The target was a gamma-glutamylcyclotransferase family protein from Fangia hongkongensis.

Target sequence: MGRTDLLFSYGTLQDEKVQISTYKRTLNGKKDSLSGYRLSVIKITNPEVVRLSGKKEHPALVFTGDKADLVFGMVFELDHVELLLTDKYEGHDYLREEVTLDSGKKAWIYVPKGEVDA

Starting nanobody, numbered sequentially along the chain: QVQLVESGGGLVQAGGSLRLSCAASRRTSSINTMAWFRQAPGKEREFVAKINWEEGYTTYGDSVKGRFTISRDKGKNTVYLQMDSLKPEDTAVYYCAAYEFDPYSTYYGQPDYWGQGTQVTVSS

Modelled complex:
Amino acid sequence: MGRTDLLFSYGTLQDEKVQISTYKRTLNGKKDSLSGYRLSVIKITNPEVVRLSGKKEHPALVFTGDKADLVFGMVFELDHVELLLTDKYEGHDYLREEVTLDSGKKAWIYVPKGEVDA
Amino acid sequence: QVQLVESGGGLVQAGGSLRLSCAASRRTSSINTMAWFRQAPGKEREFVAKINWEEGYTTYGDSVKGRFTISRDKGKNTVYLQMDSLKPEDTAVYYCAAYEFDPYSTYYGQPDYWGQGTQVTVSS
Repeated sequence: MGRTDLLFSYGTLQDEKVQISTYKRTLNGKKDSLSGYRLSVIKITNPEVVRLSGKKEHPALVFTGDKADLVFGMVFELDHVELLLTDKYEGHDYLREEVTLDSGKKAWIYVPKGEVDA
Repeated sequence: QVQLVESGGGLVQAGGSLRLSCAASRRTSSINTMAWFRQAPGKEREFVAKINWEEGYTTYGDSVKGRFTISRDKGKNTVYLQMDSLKPEDTAVYYCAAYEFDPYSTYYGQPDYWGQGTQVTVSS
């Protein structure tokens, strides 16, 4: 088992500013998609995340089970420490889950803790 | 804007095969995924299959998995649906669709472009 984890990002962790603040580096990503989900939005409660991203509302995955539903995003390689830093960035409002992306890759996603507004 | 034109529909006996084609009017780097849907009379539109344009990953609806094969030819801007072991319940208008990719948008879910459809009729 290597120290490499895959993160599928559909939100602000795709921004270089957020990446540099979170990981002290920019990330190289590859396009991918996640079937069976759609996007909605949630209000972010972590004031540091709001300050860094510049946004009070962030995208949130909603499971639909419909294979025609797609969410596009980027897959990034992280080491274990970086995964924990991601948990810190996301953790007030999101929980981490592992999924299989449309490419067949296993990757971490962050899903909202509670109900999601449309 | 992208225009999608389906062809290859027709009448076929149960157990037979048919190949649908969908040509895109122009090449676009923003198209991420192409798909086929179908709609039988009196029924809601049903997902059939989709293919990632760049890498070729495929996803199939449960009712067609193992019988239908989606493929693409990037040089011709064309997606195909090979339909084998056809059944009367496969009778429908088949629609080509395309999804645009923008990782920073609120883009999700439904296709951005649709063709006008081609009729497939499977007789018993």

All structures and outcomes here were computed predictions, and none was checked by experiment.

Trial 1 made Ser105Asn in CDR3, and predicted affinity increased, making this design the reference (the best so far, on which further edits were built). The serine had no stable contact. The asparagine rested against target Leu39, Val71 and Phe72 and hydrogen bonded to the Phe72 backbone, probably because its longer amide could reach where a hydroxyl could not. Binder Phe101 also gained target Met74, while binder Gly109 lost a backbone hydrogen bond to target Leu70.

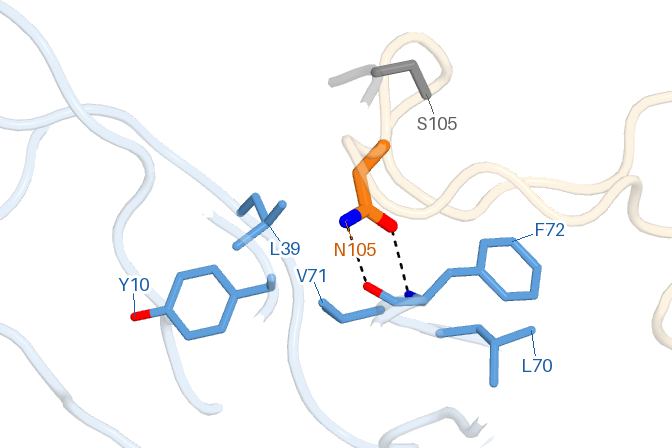
Ser105Asn is shown with the old side chain in gray, the new one in orange, and target residues including Leu39, Val71 and Phe72 in blue. In every panel, a dashed line is a polar contact in that particular model; the discussion ignores those that don't recur across predictions.

Trial 2, Tyr104Val in CDR3, ranked worse than the reference. The tyrosine had leaned on target Gln14 and hydrogen bonded to target Asp15. Valine, shorter and without a hydroxyl, did neither. The pose shifted too, and binder Phe101 came off target Lys31 and Met74, so the cost may have spread along the loop.

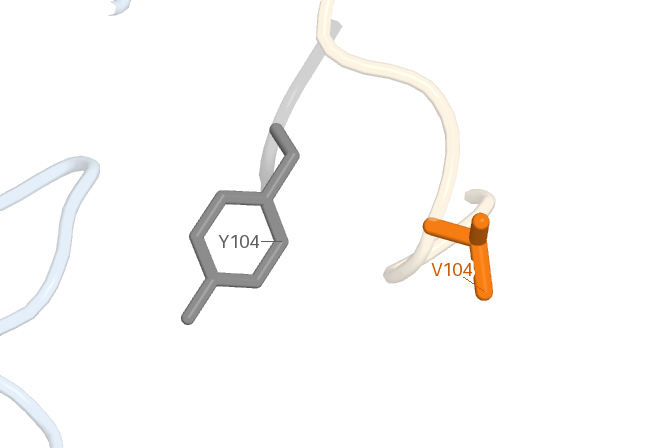
Tyr104Val is shown with the old binder overlaid on the new pose and no target residue near enough to draw.

In trial 3, Asn105Glu decreased predicted affinity. Glutamate kept neither the packing around target Phe72 nor the bond to its backbone. An amide can donate a hydrogen bond whereas a charged carboxylate cannot, and a charge is costly to bury, so glutamate was probably a poor match for this hydrophobic patch.

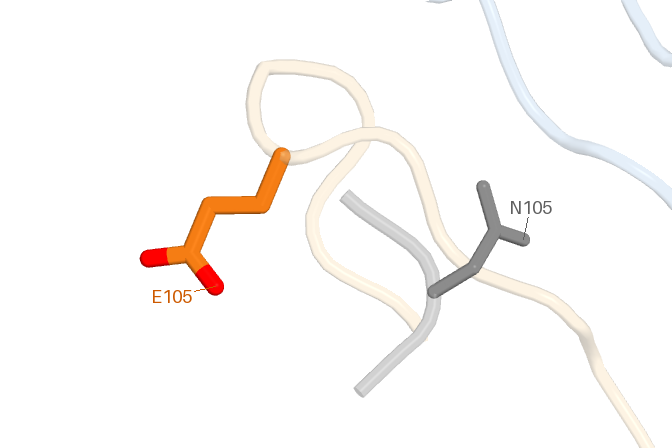
Asn105Glu appears with the old binder overlaid on the new pose and no target residue within drawing range.

Trial 4 combined Tyr57Asn in CDR2 with Asn105Phe and Gln110Arg in CDR3, and ranked far worse. Binder Asn57 still met target Asp102 and Ser103, but Phe105 found no lasting partner, and Arg110 did not replace the glutamine's hydrogen bond to target Asp69. Losing Asn105 was a plausible contributor, given trial 3, though the three effects could not be separated.

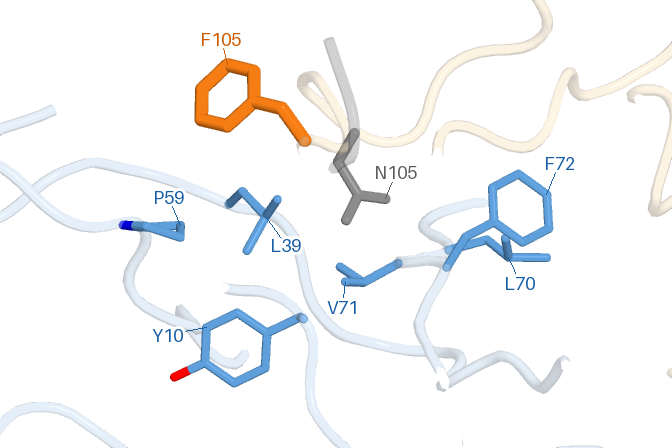
Asn105Phe is shown with target residues including Leu39, Val71 and Phe72.

Trial 5 put Asn32Leu into CDR1, and the design ranked better and became the reference. The asparagine had touched only target Phe72, whereas leucine also lay against target Lys31 and Asp32. A nonpolar side chain likely suited the aromatic ring and the carbon-rich stem of the lysine. Other changes may have mattered: binder Lys50 gained a salt bridge to target Asp102 and binder Asn52 met target Asp102 and Ser103, while CDR3 let go of target Gln14 and Asp15.

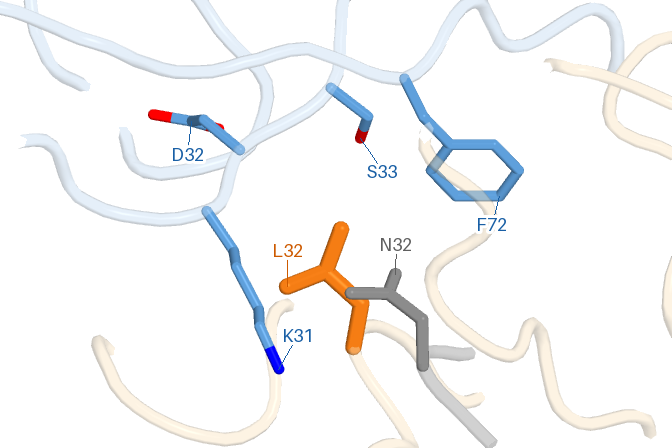
Asn32Leu is shown beside target Lys31, Asp32, Ser33 and Phe72.

Trial 6 changed CDR3 with Phe101Ile, Asp102Leu and Asn105Tyr, and predicted affinity decreased sharply. Binder Phe101 had covered target Lys31, Phe72, Gly73 and Met74, of which isoleucine kept only Lys31. Binder Leu102 lost the aspartate's contact with target Phe72, and Tyr105 moved to target Gly11, Thr12 and Pro59, bonding to the Thr12 backbone. All three positions thus left Phe72, and the new contacts apparently did not compensate.

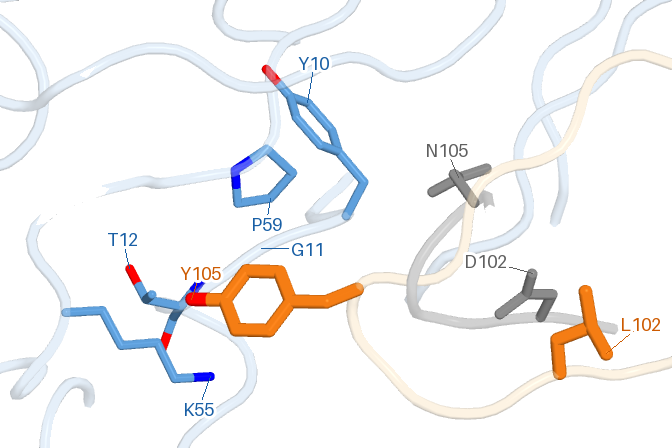
Asn105Tyr and Asp102Leu are shown with target residues including Gly11, Thr12 and Pro59, the old binder overlaid on the new pose.

Trial 7, Thr59Ser in CDR2, left predicted affinity about unchanged and was not kept. Threonine had packed against target Lys67, which serine only grazed. The missing methyl group seemed to contribute little, perhaps because framework residues also held that lysine.

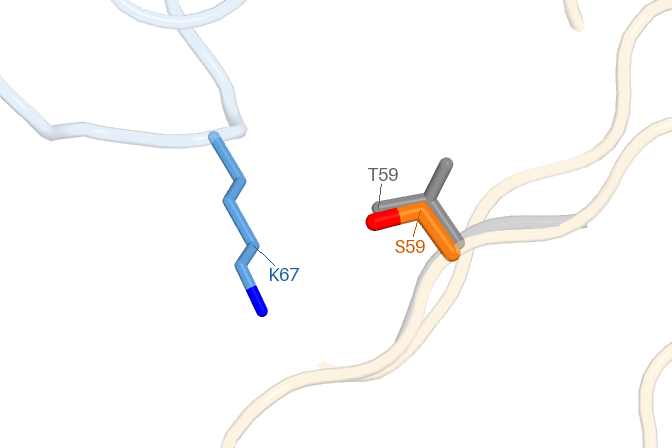
Thr59Ser is shown next to target Lys67.

With Tyr99Ile in CDR3, trial 8 ranked about level with the reference, which stayed in place. Isoleucine kept the contact with target Phe72 but gave up target Leu70 and the hydrogen bond to the backbone of target Ala68. Framework Phe37 lost Ala68 as well. The contacts did not explain why these losses cost so little.

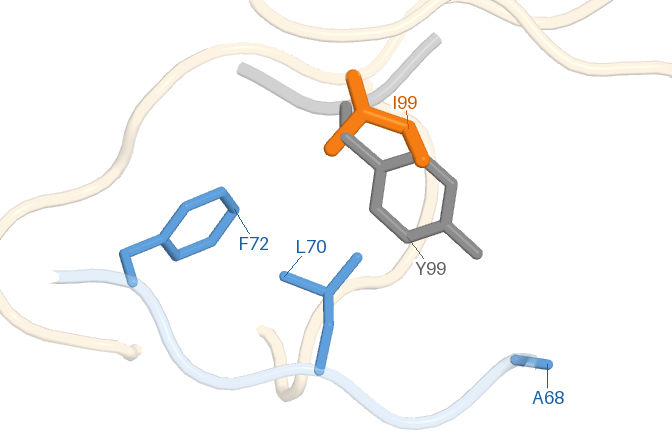
Tyr99Ile is shown with target Ala68, Leu70 and Phe72.

Trial 9 brought together Leu32Phe, Tyr57Asp and Asp102Phe, for a large decrease in predicted affinity. Binder Phe32 kept the leucine's partners and added target Ser33, while binder Phe102 lost target Phe72. Binder Tyr57 had spanned target Thr100, Asp102, Ser103 and Gly104, but aspartate reached only Asp102 and Ser103, and binder Asn52 and Glu55 lost packing on that loop. An acid beside the target's Asp102 may have been repelled, although no trial tested it alone.

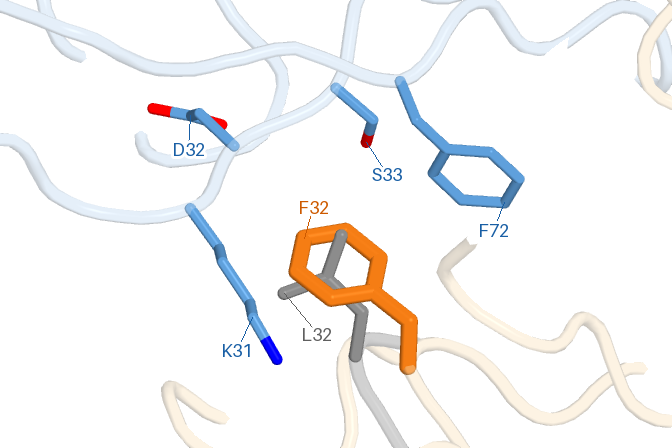
Leu32Phe is shown among target Lys31, Asp32, Ser33 and Phe72.

Leu32Asn, Tyr57Phe and Asn105Tyr made up trial 10, which ranked far worse. Binder Asn32 retained only target Phe72, Phe57 lost target Thr100 and Gly104, and Tyr105 made no consistent contact. The nanobody shifted, and its Lys50 lost the salt bridge to target Asp102. With all three CDRs edited at once, no single edit could take the blame.

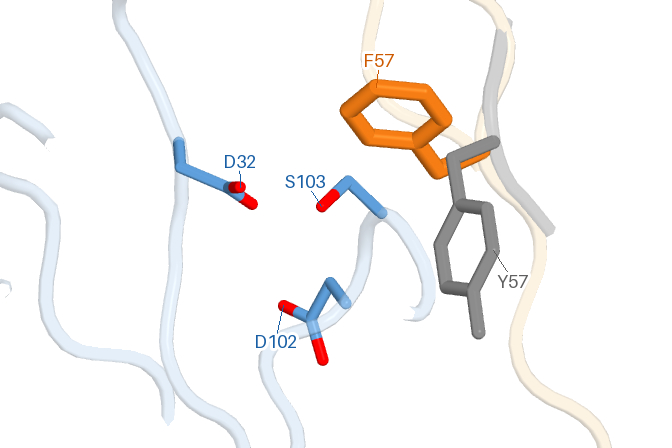
Tyr57Phe is shown with target Asp32, Asp102 and Ser103, the old binder overlaid on the new pose.

Trial 11 tested Leu32Asn, Thr59Gln and Tyr99Met, with no appreciable change in predicted affinity, so the reference stood. Binder Asn32 left target Lys31 and Asp32 but hydrogen bonded to target Ser33, and Gln59 traded target Lys67 for a hydrogen bond to target Asp102. Met99 only brushed target Leu70 and Phe72, and the salt bridges from binder Lys50 and Asp62 disappeared. The new hydrogen bonds may have offset the losses.

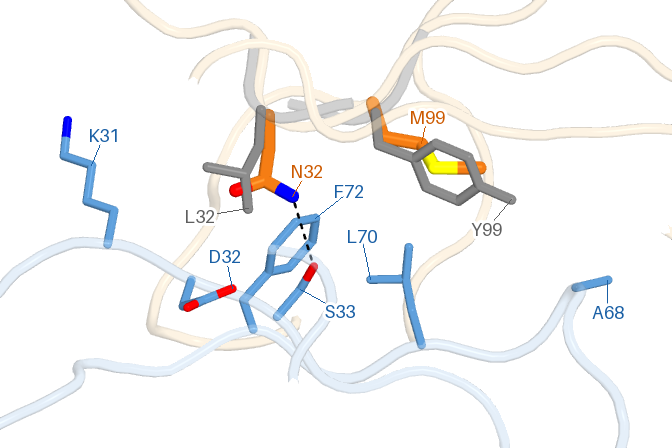
Leu32Asn and Tyr99Met are shown with target residues including Ser33, Leu70 and Phe72.

In trial 12, Gly109Asn in CDR3 ranked about the same and was dropped. Glycine had skimmed target Ala68, Leu70 and Phe72, and asparagine made similarly faint contact with target Ala68 and Asp69. There seemed to be room for this side chain but little for it to grip.

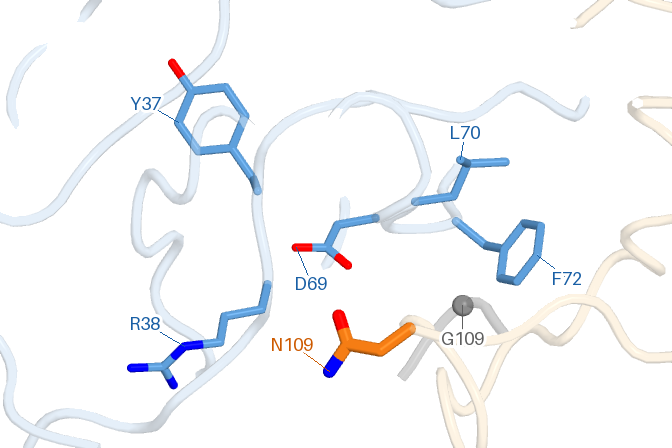
Gly109Asn is shown with target residues including Asp69, Leu70 and Phe72.

Trial 13 made Phe101Lys, and predicted affinity decreased steeply. Lysine kept none of the ring's contacts with target Lys31, Phe72, Gly73 and Met74. The pose moved, and binder Leu32 came away from target Lys31 and Asp32. A flexible, positive side chain was probably ill suited to a largely nonpolar surface bordered by another lysine.

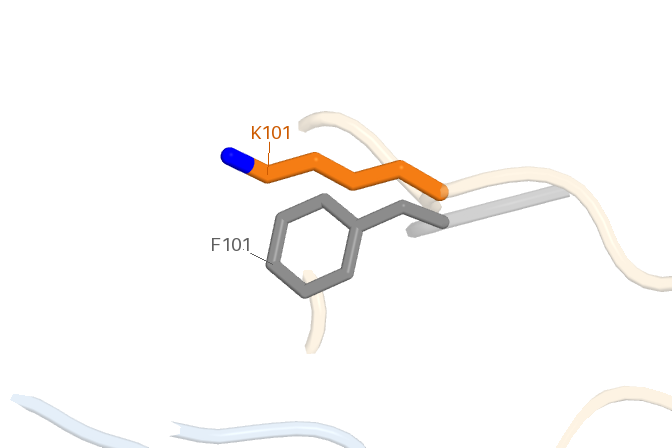
Phe101Lys is shown with the old binder overlaid on the new pose and no target residue close enough to include.

Trial 14 tried Leu32Phe alone, which roughly tied with the reference, so leucine stayed. Both side chains contacted target Lys31, Asp32 and Phe72, suggesting that either hydrophobic shape fitted. Elsewhere, CDR3 regained target Gln14 and Asp15, while binder Asn52 lost its packing and Lys50 its bond to the target Lys67 backbone. This result pointed to the other two edits, or the combination, as the trouble in trial 9.

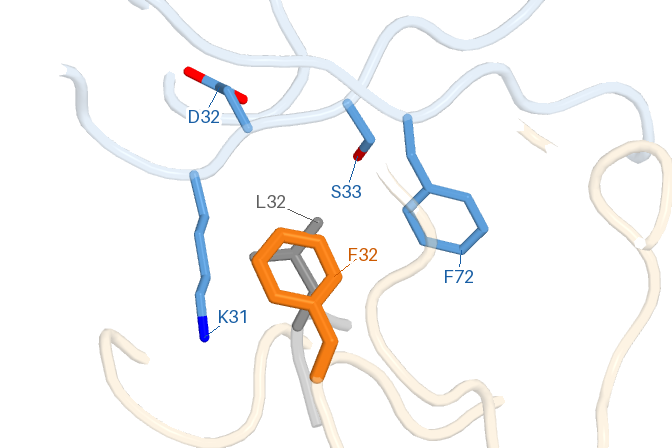
Leu32Phe appears alongside target Lys31, Asp32, Ser33 and Phe72.

With Glu55Tyr in CDR2, trial 15 ranked worse. Glutamate had touched target Ser103 and formed a salt bridge with target Lys105. Tyrosine packed against both and hydrogen bonded to the lysine, but the charge pair was apparently worth more than this neutral substitute.

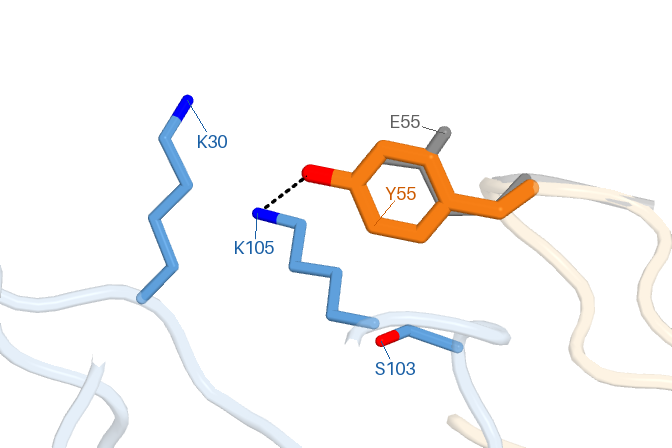
Glu55Tyr is shown with target Lys30, Ser103 and Lys105.

Trial 16 introduced Tyr107Phe, Tyr108Pro and Gln110Arg in CDR3, and predicted affinity increased, so all three were kept. Position 107 had no stable contact before or after, and proline gave up only light touches on target Arg38 and Leu70. Binder Gln110 had no regular partner in the reference, whereas arginine formed salt bridges with target Asp66 and Asp69. Binder Asn105 lost its contact with target Val71. Charge pairing was the most visible explanation for the gain, but it was never isolated, and the same arginine had made no such bridges in trial 4. The neighbouring edits may have helped position it.

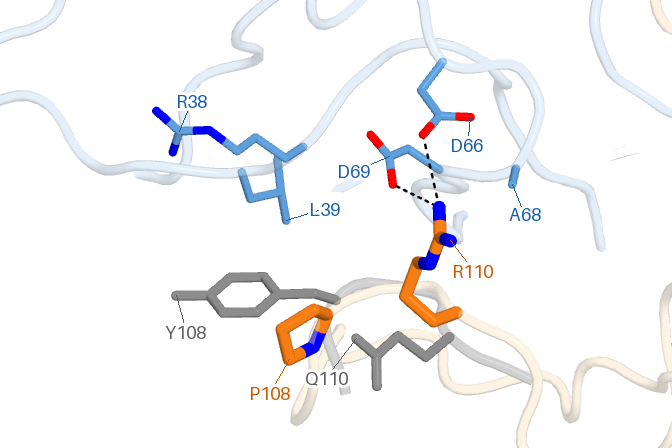
Gln110Arg and Tyr108Pro are shown with target residues including Arg38, Asp66 and Asp69.

The design from trial 16 was the best overall and ranked far better than the start, with a confidently predicted interface. It carried Asn32Leu, Ser105Asn, Tyr107Phe, Tyr108Pro and Gln110Arg.

Final sequence: QVQLVESGGGLVQAGGSLRLSCAASRRTSSILTMAWFRQAPGKEREFVAKINWEEGYTTYGDSVKGRFTISRDKGKNTVYLQMDSLKPEDTAVYYCAAYEFDPYNTFPGRPDYWGQGTQVTVSS

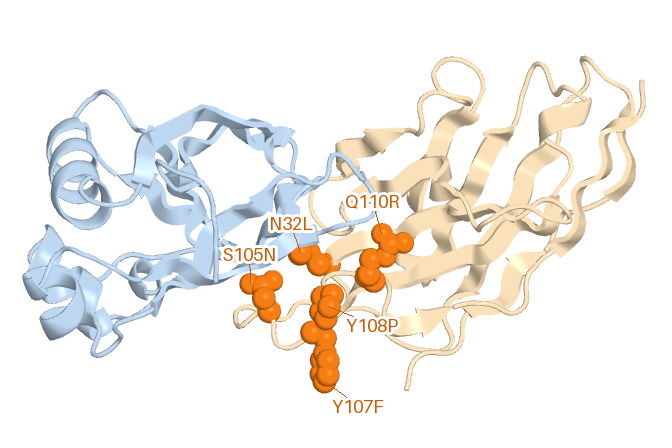
The final complex is shown with the target in pale blue, the binder in pale orange, and side chains that differ from the start as orange spheres.

The predictions favored a binder that surrounded target Phe72 and the adjoining strands. That meant an aromatic ring at binder position 101, an asparagine at 105 to bond with the target backbone, and a hydrophobic residue at 32, where leucine and phenylalanine served about equally. Around this core they favored complementary charges: binder Glu55 against target Lys105 and, less certainly, binder Arg110 against target Asp66 and Asp69, accompanied by Phe107 and Pro108. Binder Tyr57 covered the target loop around Ser103, though it was only ever edited in combination. Binder Lys50 paired with target Asp102, and framework Phe37, Phe47, Tyr60 and Asp62 held target Lys67 and Ala68, but none of these was varied.

Binder positions 59, 99 and 109 tolerated the replacements tried, without a predicted gain. The predictions disfavored lysine at 101, glutamate at 105, valine at 104 and tyrosine in place of the acid at 55, and every combination that put an aromatic ring at 105 ranked far worse.